User: The target is a HigA2-like helix-turn-helix domain-containing protein from Gammaproteobacteria.

Target sequence: MANEIFDDVFDALEDDPVRRKNLKLRSQLMSEINAKINEGRQTQKELALILETTQPRVSALRKGKINGFRLDMLFDFSVRLGLNLSLSKVA

Starting antibody Fv, numbered sequentially along each chain: VH: EVQLVESGGGLVQPGGSLRLSCAASGFTLDEYFVHWVRQAPGKGLEWVASISLYNGKTSYADSVKGRFTISADTSKNTAYLQMNSLRAEDTAVYYCARDLYYYSPSSGLTIFFEYWGQGTLVTVSS VL: DIQMTQSPSSLSASVGDRVTITCRASQSINNRLAWYQQKPGKAPKLLIYSASTLESGVPSRFSGSRSGTDFTLTISSLQPEDFATYYCQQLYRVLSWTFGQGTKVEIK

A model of the two together, with the target as the first chain:
Amino acid sequence: MANEIFDDVFDALEDDPVRRKNLKLRSQLMSEINAKINEGRQTQKELALILETTQPRVSALRKGKINGFRLDMLFDFSVRLGLNLSLSKVA
Amino acid sequence: EVQLVESGGGLVQPGGSLRLSCAASGFTLDEYFVHWVRQAPGKGLEWVASISLYNGKTSYADSVKGRFTISADTSKNTAYLQMNSLRAEDTAVYYCARDLYYYSPSSGLTIFFEYWGQGTLVTVSS
Amino acid sequence: DIQMTQSPSSLSASVGDRVTITCRASQSINNRLAWYQQKPGKAPKLLIYSASTLESGVPSRFSGSRSGTDFTLTISSLQPEDFATYYCQQLYRVLSWTFGQGTKVEIK
Repeated sequence: MANEIFDDVFDALEDDPVRRKNLKLRSQLMSEINAKINEGRQTQKELALILETTQPRVSALRKGKINGFRLDMLFDFSVRLGLNLSLSKVA
Repeated sequence: EVQLVESGGGLVQPGGSLRLSCAASGFTLDEYFVHWVRQAPGKGLEWVASISLYNGKTSYADSVKGRFTISADTSKNTAYLQMNSLRAEDTAVYYCARDLYYYSPSSGLTIFFEYWGQGTLVTVSS
Repeated sequence: DIQMTQSPSSLSASVGDRVTITCRASQSINNRLAWYQQKPGKAPKLLIYSASTLESGVPSRFSGSRSGTDFTLTISSLQPEDFATYYCQQLYRVLSWTFGQGTKVEIK
């Protein structure tokens, strides 16, 4: 399914459905943020200024490292990059 | 800087008990797993136990199940391994490690052991 | 359980050599494999995760690749600090994270 970013093996590791949904949304946001970054030509230094964070954290973001990037931070990053994301209820 | 420091190793007789600590600094444990991995002298690496610092879920290798208990105190940023009924084959350097959650479109969300402590030696001998 | 078989168990090489270490999984594990370097008396150090992604600070002479269930760690030009033991680890079957037996790289 195009919405599923985990596989069954990872679900055995994270068996709390609230945590799984949180991690799924963080991964989706990170993927959108990284797609936007890859469209541009900004250096890591320039990205750190735009995102109001450090170069090491930009490097971790670009490498897909989830830990340390909570939902509110990732949403703020999306706004600073000019992404027009909104929440919608999935039917 | 991320740092993990193990302590509590030493010499103990068979049947004895020992409690290992893994003190973390440079990050907060509340989102990670902590893993214990051991290495017997001259041997390879063997996973021992893991704990989720999010919800306390634990898991153990068959070789230690029922004898070892992993726990954590998030207020002290420290994980523990209580080792009971120790045997000679438990002699090893014990490392703690912190996970990394990694996402890519090709692999999905996965976990890797990113940071390791320097280890603490446990010797079980009469 | 998933068995991880490393080869060779040891090798001798000179500074500047290209070194290749192989790890074979007993079943498909996708890209869920890590490579570690361990020097005597030291903790393992993560080199490569997700089969081919270099950890931060790891020199570019290290690379990882996958062909089916065969995984390869390559050092393109061996340096004096690379003499160590190397381990692979499968991370596909959670809560049973099996390591390979190790490959010792020695000075020729």

Expert: Every structure and outcome here comes from computed predictions of the interface, not from measurement.

User: The first step is heavy-chain Y103H. The tyrosine lies against target I5, S27 and I66 and shares a backbone hydrogen bond with G64. What happens?

Expert: Predicted affinity is lower, so the starting design remains the incumbent. The variant cannot be placed reliably on the target. Histidine may be too polar for this partly hydrophobic patch.

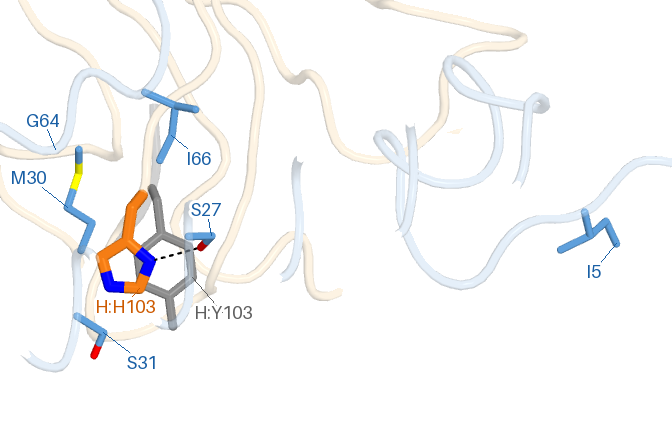
Heavy-chain Y103H near target I5, S27, G64 and I66, with the old side chain gray, the new one orange and target residues blue. Each close-up shows one of several predicted models, with close polar atoms joined by dashes; a bond that most other predictions lack is treated as absent in the text.

User: What about heavy-chain Y103L at that same spot, with light-chain Y49W, where tyrosine touches target K65?

Expert: Predicted binding is essentially unchanged, and neither replacement is kept. Leucine retains the backbone bond, loses target I5 and reaches M30 and S31, while the tryptophan finds no stable partner. Heavy-chain position 103 apparently does not need an aromatic ring.

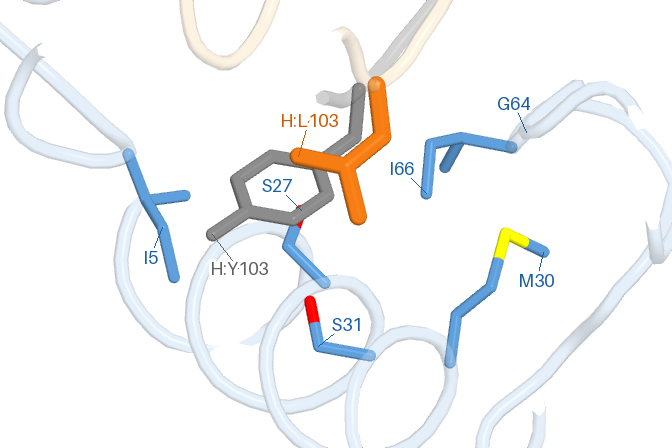
Heavy-chain Y103L beside target S27, M30, S31 and I66.

User: Next are heavy-chain E31I and Y54L. The glutamate forms salt bridges with target R26 and R70, and both old residues contact R19.

Expert: This pair is expected to hurt and is dropped. No dependable binding arrangement emerges. Removing a negative charge among arginines is a plausible cause, though the two effects cannot be separated.

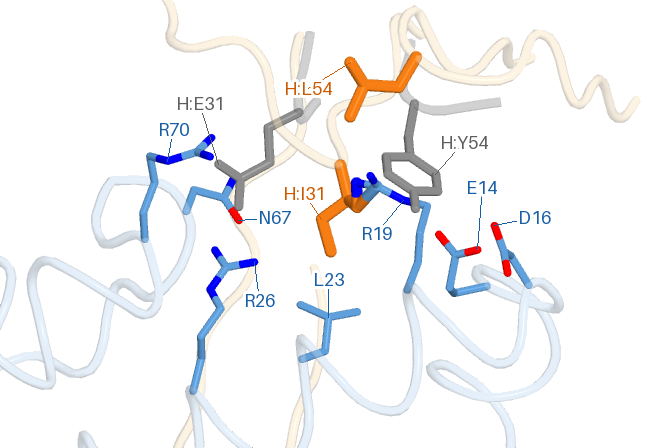
Heavy-chain E31I and Y54L near target R19, R26 and R70.

User: Suppose heavy-chain E31I comes with L109G and E114D instead. The leucine touches target F6, F10 and L23 and bonds to I5 through the backbone; heavy-chain E114 pairs with target K65.

Expert: Predicted binding is reduced, so the incumbent stays. The new contacts are uncertain. Lost charge, lost hydrophobic bulk and a shorter acidic side chain could each contribute.

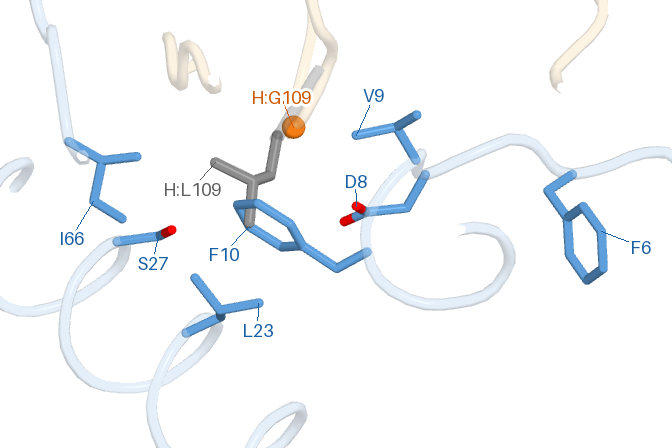
Heavy-chain L109G beside target F6, F10 and L23.

User: How does heavy-chain Y103L fare alongside L29F and S107D, two heavy-chain positions without lasting target contacts?

Expert: The combination is expected to be a stronger binder and becomes the incumbent. The new leucine holds target S27, I66 and the G64 backbone bond, the aspartate grazes D7, and the phenylalanine makes no consistent contact. Elsewhere, heavy-chain Y54 gains a hydrogen bond to target D16. The benefit may come through loop shape, but no single replacement can be credited.

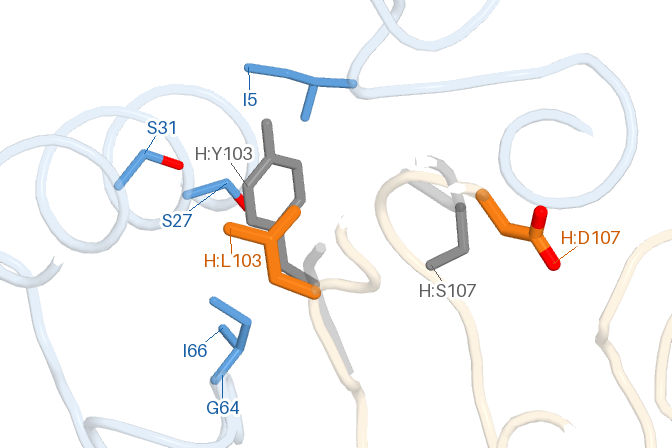
Heavy-chain Y103L and S107D with target S27, G64 and I66.

User: From that design, what does heavy-chain Y54Q do? The tyrosine bonds to target D16 and rests against it and R19.

Expert: Predicted affinity is about level, and tyrosine is retained. Glutamine touches only target R19, which suggests that the D16 bond is dispensable.

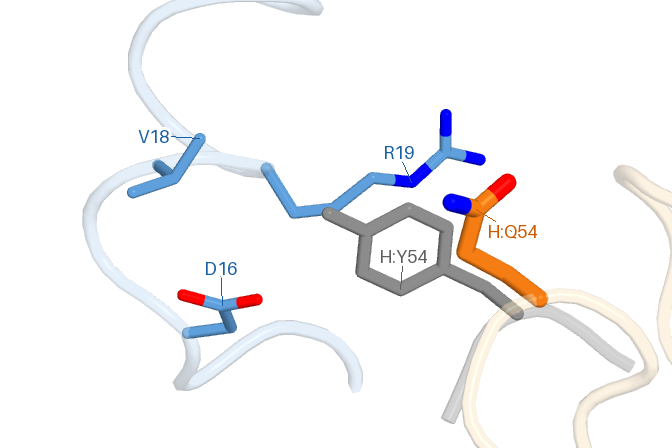
Heavy-chain Y54Q beside target D16 and R19.

User: Consider heavy-chain Y101L with light-chain R32Y. The old tyrosine sits among target F10, L13, E14, L23 and N67, hydrogen-bonding to E14; the arginine pairs with target D7.

Expert: These are expected to hurt, so both are discarded. Leucine preserves backbone bonds to target I66 and N67 but loses the E14 bond and the contacts with F10, L13 and L23. Light-chain Y32 touches target V9, and the salt bridge is gone. An underfilled hydrophobic patch and the missing charge pair may both matter.

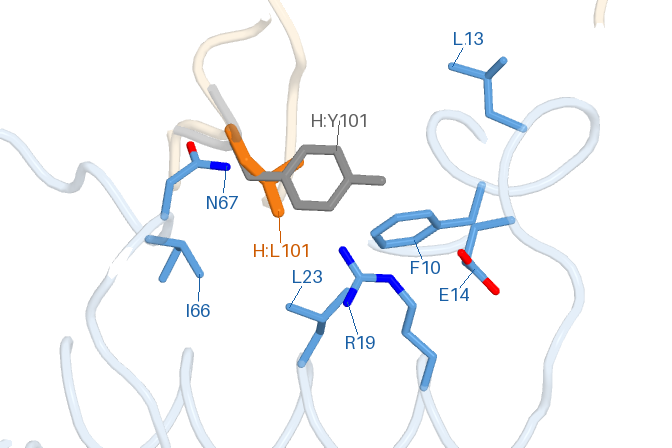
Heavy-chain Y101L among target F10, L13, E14 and L23.

User: And heavy-chain F33Y and Y102H with light-chain Y49V? The first position touches target L13, the second K63 and G64, and the third K65.

Expert: That design is expected to be a weaker binder, and the incumbent stands. The new tyrosine adds a hydrogen bond to the target L13 backbone, but histidine only brushes K63 and G64, and valine loses K65. Reduced coverage of this target loop may outweigh the added bond.

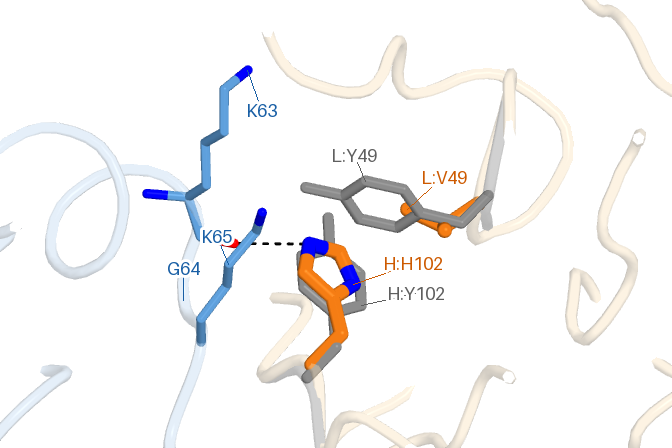
Heavy-chain Y102H and light-chain Y49V along target K63, G64 and K65.

User: This step pairs heavy-chain Y101H, at the tyrosine bonded to target E14, with heavy-chain I111W, where isoleucine just reaches target L13.

Expert: Predicted affinity is lower, and neither is adopted. The modelled complex is too uncertain to read contacts from. Histidine may fill the tyrosine's space poorly, or tryptophan may crowd its neighbours.

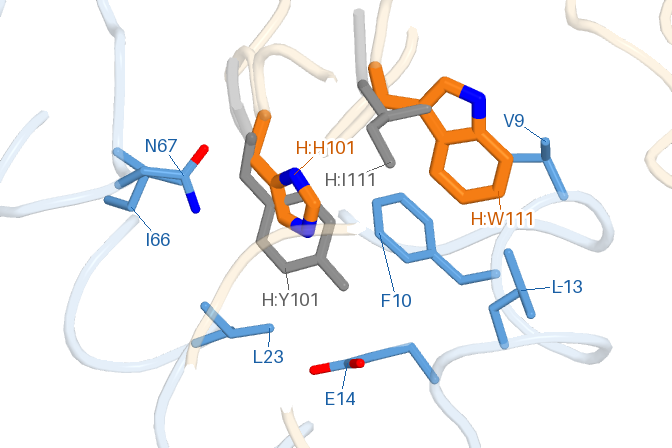
Heavy-chain Y101H and I111W near target F10, L13 and E14.

User: What about heavy-chain L109P alone? The leucine now contacts target F6, F10, L23 and I66, with its backbone bonded to I5.

Expert: Predicted binding is greatly improved, making this the new incumbent. Proline keeps only the contact with target F10. Elsewhere, heavy-chain E31 trades a bond to target G68 for one to N67, and heavy-chain K57 loses its salt bridge to target D15 while settling against it. The contacts do not explain so large a gain; proline's restricted backbone may hold CDR-H3 in a favorable shape.

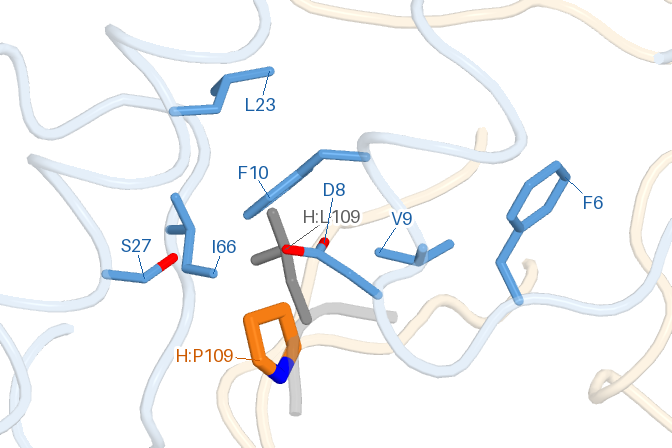
Heavy-chain L109P beside target F6, F10, L23 and I66.

User: Now take heavy-chain F33R and light-chain S56E. The phenylalanine leans on target L13, and the serine hydrogen-bonds to target K63.

Expert: Together they are expected to help, and both carry forward. Arginine still lies against target L13 and adds a salt bridge to E14, while glutamate only skims S59 and K63. Arginine's long aliphatic stem and charged tip seem suited to adjacent hydrophobic and acidic residues, although its effect is not isolated.

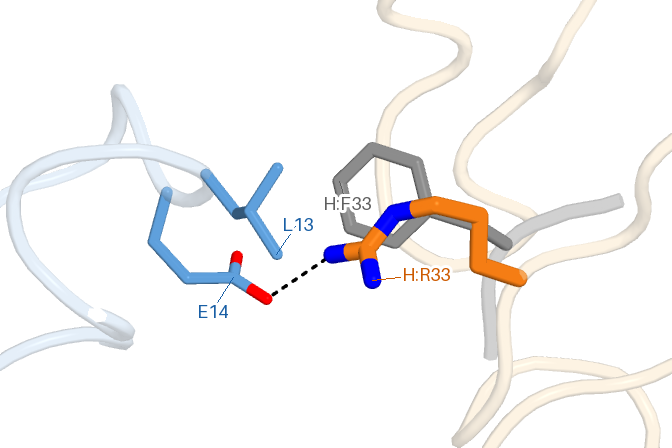
Heavy-chain F33R beside target L13 and E14.

User: Heavy-chain Y32 rests on target N67. What follows from Y32S?

Expert: Predicted binding is reduced, so tyrosine stays. Serine hardly reaches target N67, and neighbouring heavy-chain E31 loses its backbone bond to target N67 and its salt bridge to R70. The ring probably helps position that glutamate.

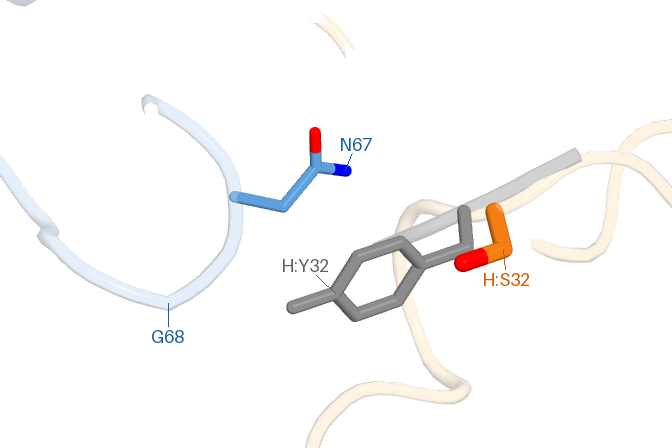
Heavy-chain Y32S near target N67 and G68.

User: And heavy-chain Y32L, replacing the same ring?

Expert: It is also expected to hurt and is set aside. Leucine makes only a glancing contact with target R19, while heavy-chain E31 loses its backbone bonds to target R19 and N67. Both replacements disturb the same neighbour, suggesting that tyrosine's shape matters more than hydrophobicity alone.

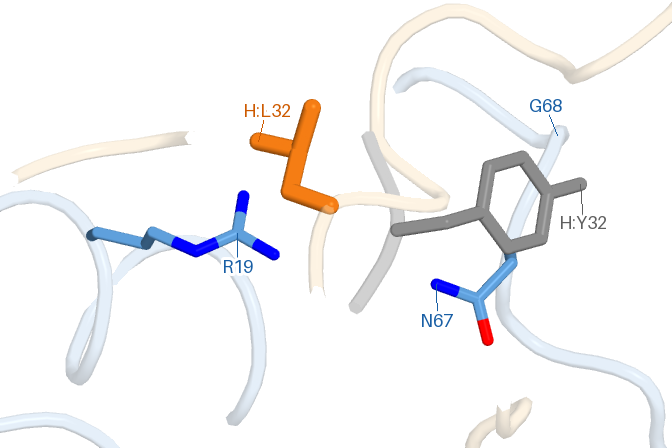
Heavy-chain Y32L near target R19, N67 and G68.

User: How about heavy-chain R33K and P109G? The arginine engages target L13 and E14, and the proline touches F10.

Expert: Predicted affinity is much lower, leaving the incumbent in place. Lysine keeps the salt bridge to target E14 but loses L13; glycine leaves F10 and merely grazes I5 and V9. A more flexible loop and thinner hydrophobic contact could share the blame.

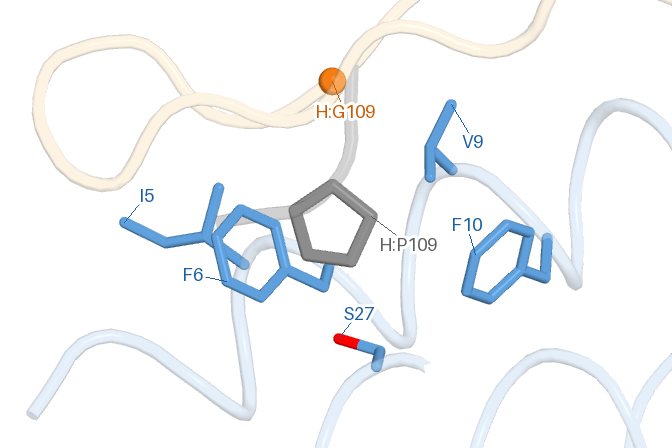
Heavy-chain P109G near target I5, V9 and F10.

User: What of heavy-chain K57D, P109V and I111F? The lysine touches target D15, the proline F10, and the isoleucine V9 and L13.

Expert: This variant is expected to be a far weaker binder and is not kept. Aspartate loses target D15, perhaps through repulsion between like charges, and phenylalanine retains only L13. Valine touches target V9, F10 and I66, but may lack proline's hold on the loop. Their individual costs are unknown.

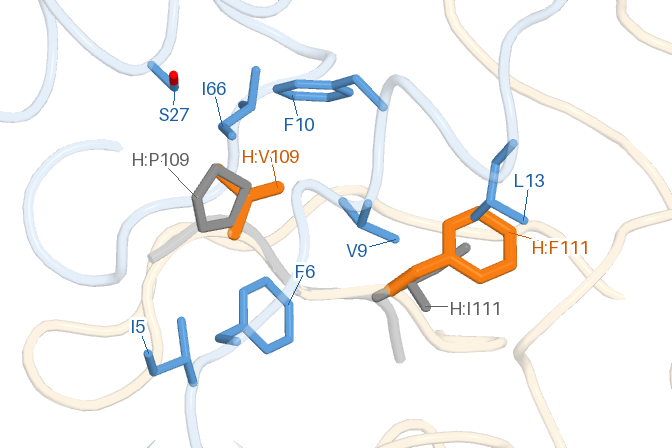
Heavy-chain P109V and I111F near target V9, F10, L13 and I66.

User: Which design is best overall?

Expert: The incumbent, with heavy-chain L29F, F33R, Y103L, S107D and L109P and light-chain S56E. Its interface is confidently modelled, and its predicted affinity is much higher than the starting design's.

Final sequence: VH: EVQLVESGGGLVQPGGSLRLSCAASGFTFDEYRVHWVRQAPGKGLEWVASISLYNGKTSYADSVKGRFTISADTSKNTAYLQMNSLRAEDTAVYYCARDLYYLSPSDGPTIFFEYWGQGTLVTVSS VL: DIQMTQSPSSLSASVGDRVTITCRASQSINNRLAWYQQKPGKAPKLLIYSASTLEEGVPSRFSGSRSGTDFTLTISSLQPEDFATYYCQQLYRVLSWTFGQGTKVEIK

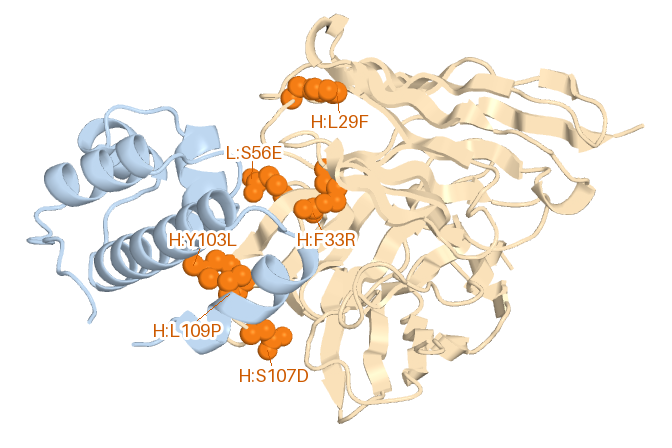
The final complex, with the target pale blue, the binder pale orange and side chains that differ from the start as orange spheres.

User: What does this target want from a binder?

Expert: The predictions favor a hydrophobic centre ringed by complementary charges. Heavy-chain Y101 spans target F10, L13 and L23 while bonding to E14. Leucine or tyrosine suits heavy-chain position 103, and proline at 109 gives the clearest single gain. Heavy-chain I111 and light-chain V94, L95 and W97 surround target L13.

At the edges, they favor acidic heavy-chain D30 and E31 facing the target's arginines, with heavy-chain Y32 beside them. Heavy-chain R33 pairs with target E14, and heavy-chain E114 with target K65. Heavy-chain position 54 accepts either tyrosine or glutamine.

On the heavy chain, the predictions argue most directly against histidine at 103 and serine or leucine at 32. With less certainty, because these come in combinations, they also disfavor removing the charge at 31, shrinking 101 or 102, glycine or valine at 109, an acid at 57 and aromatic bulk at 111.